Student: The target is the small subunit of nitrite reductase (NADH).

Target sequence: MTLAPETLAPETSAPESPAPGTTGLKVRLRLTDDWFTACDLGALLPGRGVAALLPDGGQVALFRDRDGGLYAIDNRDPFTGAAVLSRGLTGTHRGRPFVASPLLKQRFDLTTGECLDDEEMRVETYQVQAVRAVRAL

Starting antibody Fv, numbered sequentially along each chain: VH: QVQLVQSGAEVKKPGASVKVSCKAFGYDVTKKTMHWVRQAPGQGLEWVGWIYFSLALGRYAQKFQGRVTMTRDTSISTAYMELSRLRSDDTAVYYCARVKRSSSIQLLSWGQGTMVTVSS VL: DIQMTQSPSSVSASVGDRVTIACQASQYRRSKANWYQQRPGKAPQLLIYADSNLQSGVPSRFSGSGSGTDFTLTINSLQPEDFATYYCQQDKNTLVTFGGGTKLEIK

Tutor: All the structures and binding changes here are computed predictions, not measurements.

Student: The first trial pairs H:S103G with L:T94A, where H: and L: mark the binder's heavy and light chains and target residues have no prefix. H:Ser103 grazes Arg122, and L:Thr94 rests against Pro78. What is the effect on affinity?

Tutor: Predicted affinity increases greatly, and this variant becomes the reference, the design that later trials build on and are compared with. H:Gly103, in CDR-H3, hydrogen-bonds to Arg122 through its backbone, while L:Ala94, in CDR-L3, stays against Pro78. Glycine may let CDR-H3 settle closer to the target, but either mutation could be responsible.

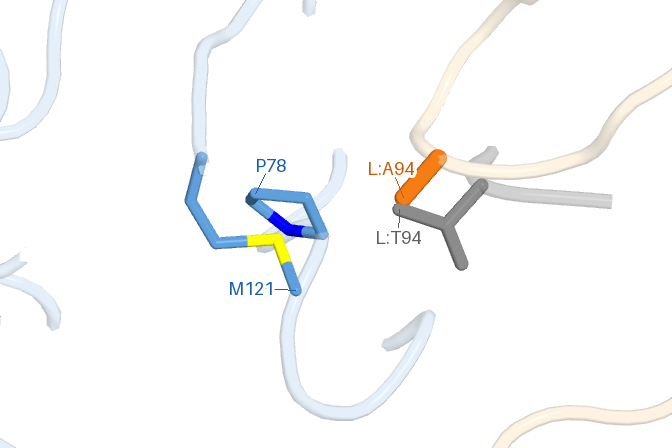
L:T94A beside Pro78 and Met121, with the old side chain gray, the new one orange and target residues blue. Throughout, dashed lines are the polar contacts of just the one model drawn; the discussion ignores those that don't recur across predictions.

Student: H:Arg59 hydrogen-bonds to the Pro78 backbone and contacts Thr80, while H:Arg101 just reaches Glu119. Would H:R59Y with H:R101H be an upgrade?

Tutor: No, a predicted downgrade. The pose changes, with H:His101 bonding to the backbones of Glu120 and Arg122 and H:Tyr59 making no lasting contact. Removing two positive charges may be costly against this acidic surface.

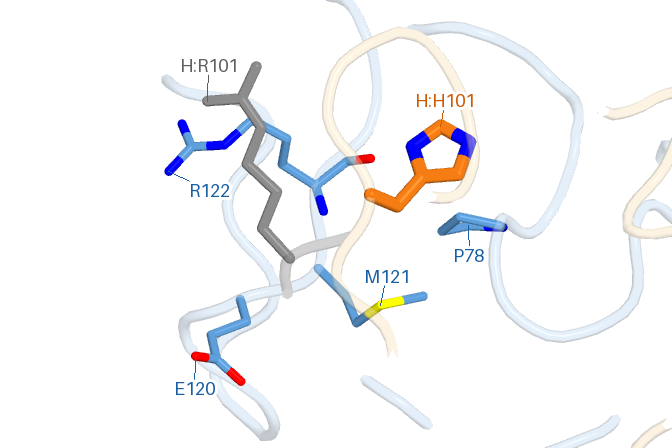
H:R101H near Pro78, Glu120, Met121 and Arg122, with the old binder laid onto the new pose.

Student: In CDR-L1, L:Tyr28 lies against Leu31 and Asp56. Is L:Y28A likely to gain or lose affinity?

Tutor: It is predicted to lose affinity. The alanine's backbone bonds to Thr32, and L:Arg29 gains salt bridges to Asp56 and Glu124, but these apparently cannot replace the ring's packing.

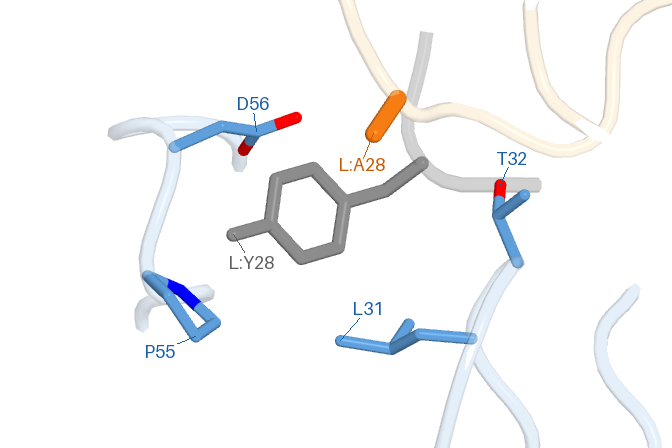
L:Y28A beside Leu31, Thr32, Pro55 and Asp56.

Student: H:Gly103 has that backbone bond to Arg122. Does H:G103W impair binding?

Tutor: Yes, predicted binding is severely impaired, and no reliable pose emerges. There is probably no room for tryptophan where this loop approaches the target.

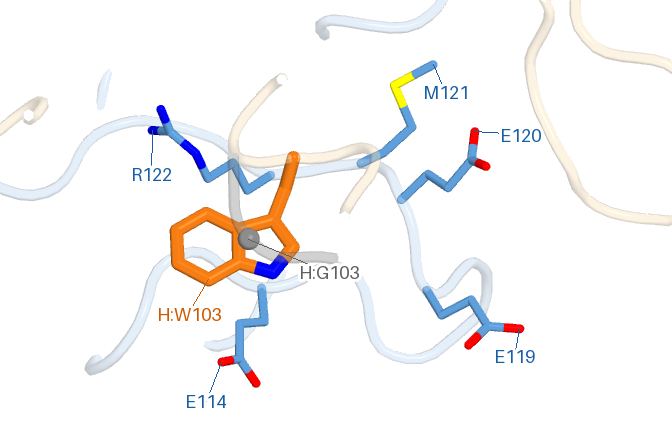
H:G103W laid onto the reference pose, near Glu119, Glu120 and Arg122.

Student: H:Trp50 contacts Met121, and L:Tyr28 contacts Leu31 and Asp56. How do H:W50R and L:Y28I together change binding?

Tutor: They sharply erode predicted binding. H:Arg50 bonds to the Pro78 backbone, while L:Ile28 touches Asp56 and bonds through its backbone to Thr32. The new hydrogen bonds seem a poor exchange for two aromatic rings, though each mutation's share is unknown.

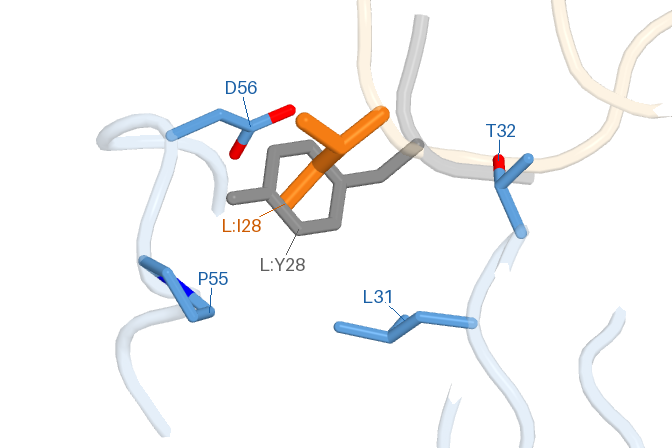
L:Y28I beside Leu31, Thr32, Pro55 and Asp56.

Student: H:Ser102 sits against Glu119 and bonds to its backbone, while L:Ser31 brushes Glu124. Evaluate H:S102T with L:S31G.

Tutor: There is no discernible effect on predicted affinity, so the reference stays. Neither new residue keeps a steady contact, suggesting that the old contacts contribute little.

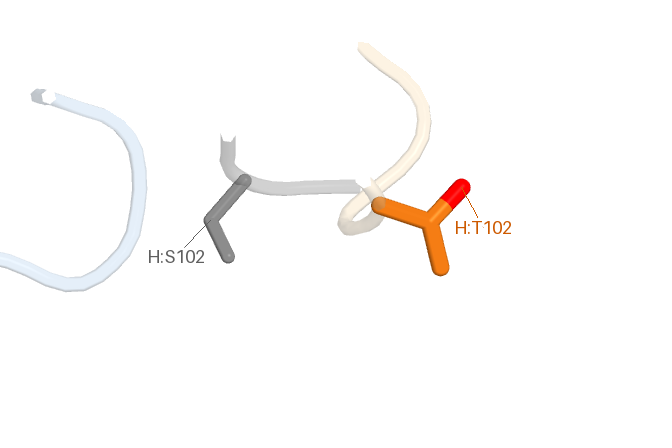
H:S102T with the old binder laid onto the new pose and no target residue close enough to draw.

Student: In CDR-H2, H:Tyr52 and H:Leu57 both lean on Phe79, and the tyrosine also hydrogen-bonds to Asp118. Suppose someone swaps in H:Y52I and H:L57E. Is that an upgrade?

Tutor: No, a large predicted downgrade, without a trustworthy pose. Isoleucine's side chain cannot bond to Asp118, and glutamate probably suits neither the hydrophobic Phe79 nor the acidic surroundings.

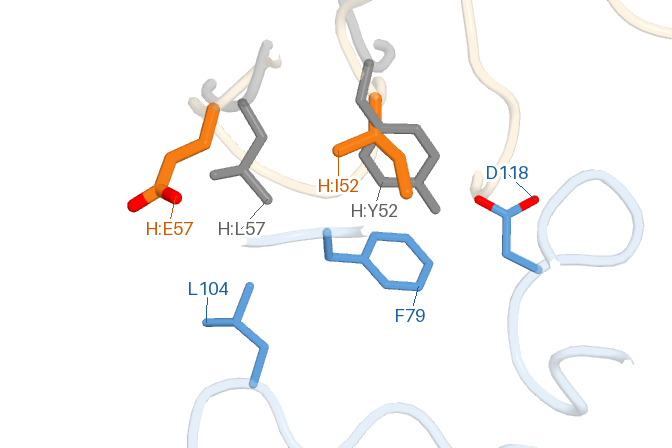
H:Y52I and H:L57E near Phe79, Leu104 and Asp118.

Student: L:Asp91 has no stable target contact. Should L:D91K gain or lose affinity?

Tutor: It is expected to lose a great deal, and its pose is uncertain. Direct contacts don't explain this, although lysine might repel nearby Arg122 or disturb the binder's own loops.

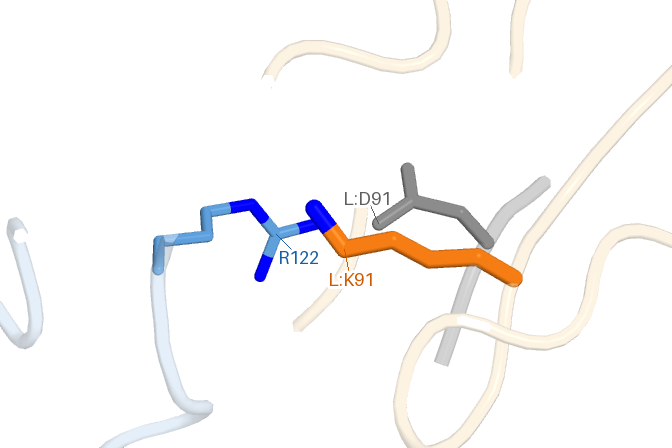
L:D91K laid onto the reference pose, near Arg122.

Student: H:Gly103 bonds to Arg122, which H:Ser104 only skims. Does H:G103D with H:S104D impair binding?

Tutor: Yes, predicted binding is badly impaired, with no dependable pose. The aspartates may be repelled by Glu119 and Glu120, or losing glycine may crowd the loop.

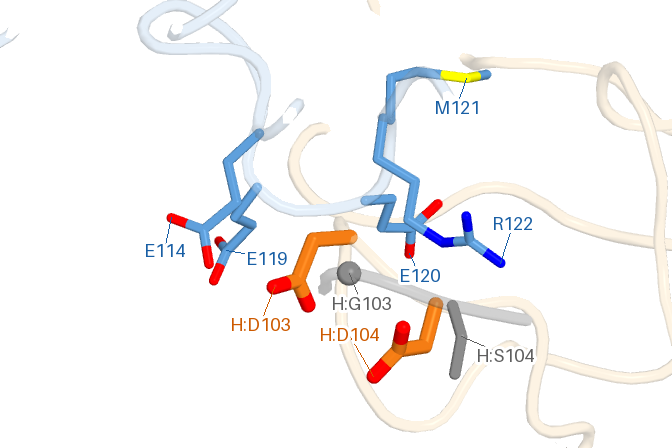
H:G103D and H:S104D laid onto the reference pose, near Glu114, Glu119, Glu120 and Arg122.

Student: H:Lys32, in CDR-H1, forms a salt bridge with Glu119 and touches Glu120. H:Arg59 engages Pro78 and Thr80. What do H:K32N and H:R59V do to binding?

Tutor: They erode it heavily in the prediction, leaving no convincing pose. Shorter, neutral side chains probably sacrifice both reach and attraction to the acidic target.

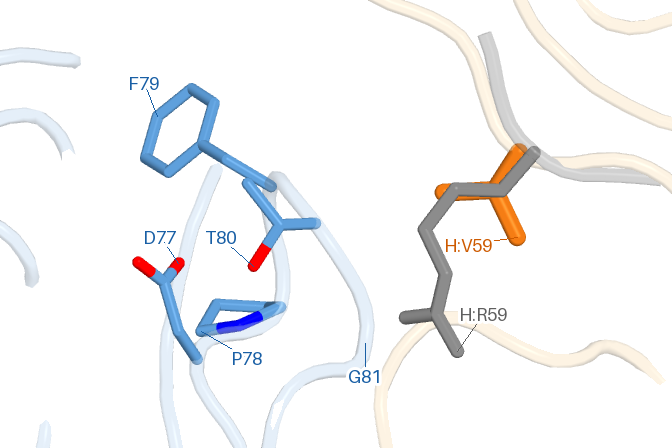
H:R59V laid onto the reference pose, near Pro78, Phe79 and Thr80.

Student: H:Leu57 rests on Phe79. Evaluate the effect of H:L57I.

Tutor: Predicted affinity shows no discernible change, and the mutation is not kept. Isoleucine contacts Leu104 instead, so one hydrophobic contact seems to substitute for another.

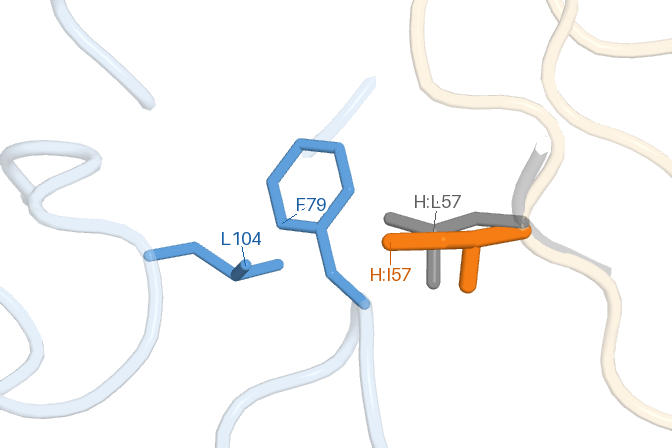
H:L57I beside Phe79 and Leu104.

Student: L:Arg29 lightly touches Thr32 and Glu124, and L:Lys92 grazes Asp56, Asp74 and Glu124. Would L:R29V with L:K92Y be an upgrade?

Tutor: No, a computed downgrade. L:Tyr92 bonds to Asp74 and lies against Glu124, which L:Val29 hardly reaches. L:Tyr28 loses its contact with Leu31, which may contribute, but the cause is unclear.

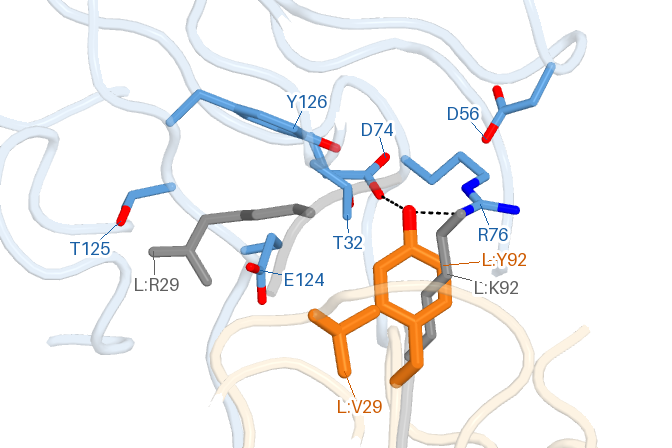
L:K92Y and L:R29V near Thr32, Asp56, Asp74 and Glu124.

Student: H:Tyr52 contacts Phe79 and bonds to Asp118, while L:Asp91 has no steady target partner. Is H:Y52T with L:D91N likely to gain or lose affinity?

Tutor: A loss is predicted. H:Thr52 still touches Phe79 but loses Asp118, which H:Ser54 picks up, and L:Asn91 makes no lasting contact. Threonine may be too short, though the light-chain mutation could also matter.

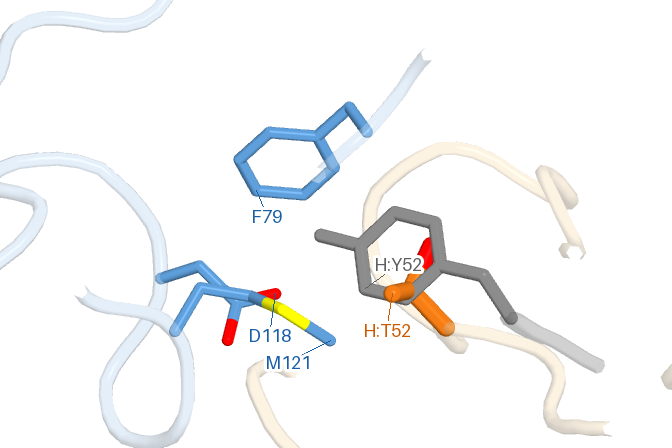
H:Y52T beside Phe79, Asp118 and Met121.

Student: H:Val99 sits against Glu120. Does H:V99H impair binding?

Tutor: No, modelled binding stays about the same, and the reference stands. Histidine keeps that contact and bonds to the Glu120 backbone, while H:Ser102 loses some contact with Glu119. The changes may offset each other.

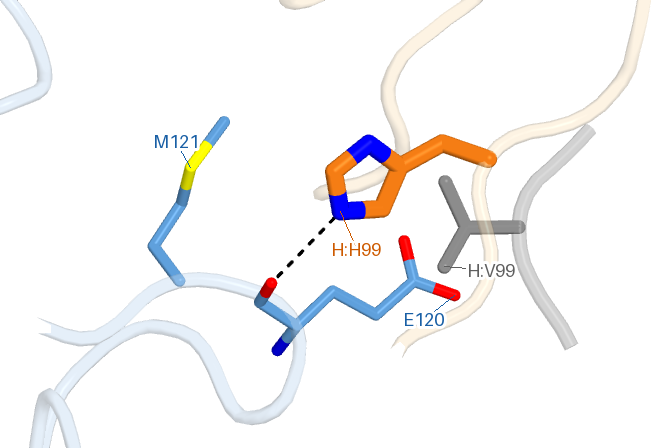
H:V99H beside Glu120 and Met121.

Student: Given H:Tyr52's contact with Phe79 and bond to Asp118, how does H:Y52H change binding?

Tutor: It boosts predicted binding, giving a new reference. Histidine keeps the Asp118 bond, and H:Leu55 takes over the contact with Phe79. The smaller ring may fit better while still reaching Asp118, as threonine does not.

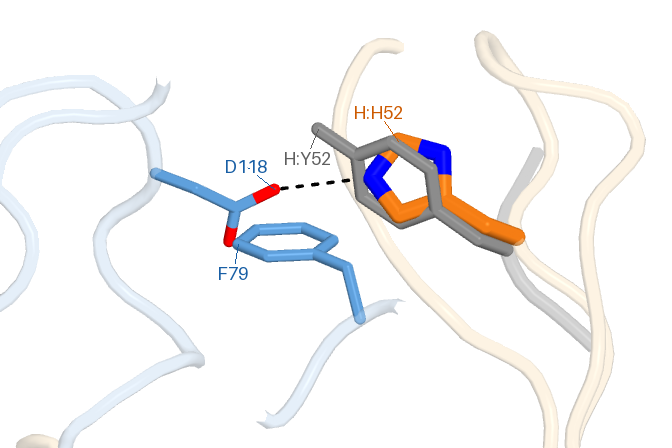
H:Y52H beside Phe79 and Asp118.

Student: H:Lys100 has no lasting target contact, and L:Lys92 now just brushes Asp74 and Glu124. Evaluate H:K100R with L:K92D.

Tutor: Predicted affinity increases, and both mutations join the reference. L:Asp92 forms a salt bridge with Arg76, which may outweigh its closeness to the like-charged Asp74 and Glu124. H:Arg100 makes no steady contact, but neighboring H:Arg101 gains a bond to the Glu120 backbone, so neither mutation can take sole credit.

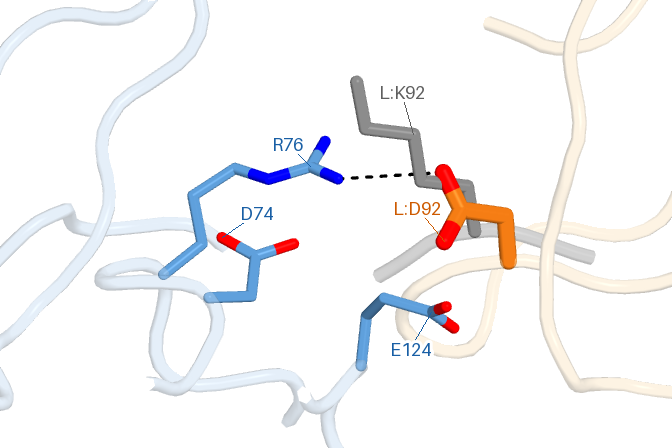
L:K92D beside Asp74, Arg76 and Glu124.

Student: Which design ranks highest overall?

Tutor: The one carrying H:Y52H, H:K100R, H:S103G, L:K92D and L:T94A. It is predicted to bind far better than the start, with a confidently modelled interface.

Its sequence: VH: QVQLVQSGAEVKKPGASVKVSCKAFGYDVTKKTMHWVRQAPGQGLEWVGWIHFSLALGRYAQKFQGRVTMTRDTSISTAYMELSRLRSDDTAVYYCARVRRSGSIQLLSWGQGTMVTVSS VL: DIQMTQSPSSVSASVGDRVTIACQASQYRRSKANWYQQRPGKAPQLLIYADSNLQSGVPSRFSGSGSGTDFTLTINSLQPEDFATYYCQQDDNALVTFGGGTKLEIK

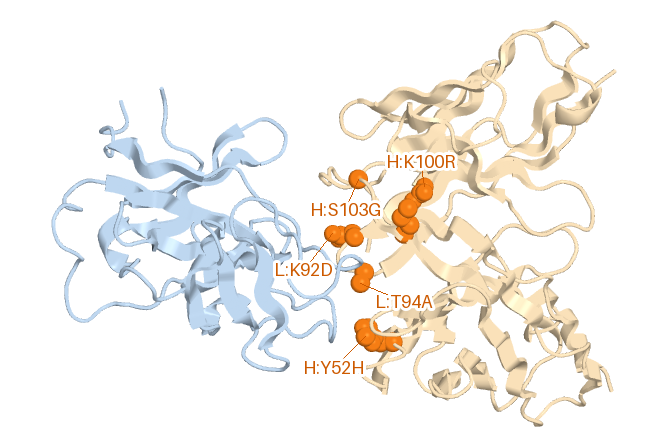
The final complex, with the target pale blue, the binder pale orange and side chains that differ from the start as orange spheres.

Student: What does this target want from a binder?

Tutor: Along the acidic loop, the predictions favor positive or hydrogen-bonding partners: H:His52 for Asp118, H:Lys32 for Glu119, and H:Thr33 and H:Arg101 for Glu120. They also favor tiny H:Gly103 near Arg122.

Around Pro78, Phe79 and Met121, they favor hydrophobic packing from H:Trp50, H:Leu55, H:Leu57 (or isoleucine) and L:Ala94, with H:Arg59 reaching the Pro78 backbone. Elsewhere on the light chain, they favor keeping aromatic L:Tyr28 and acidic L:Asp91, with L:Asp92 facing Arg76.

They disfavor tryptophan at H:103, alanine at L:28 and lysine at L:91. Paired mutations argue, less conclusively, against acids at H:57, H:103 and H:104, against removing the heavy chain's positive contacts, and against trading aromatic packing for extra hydrogen bonds.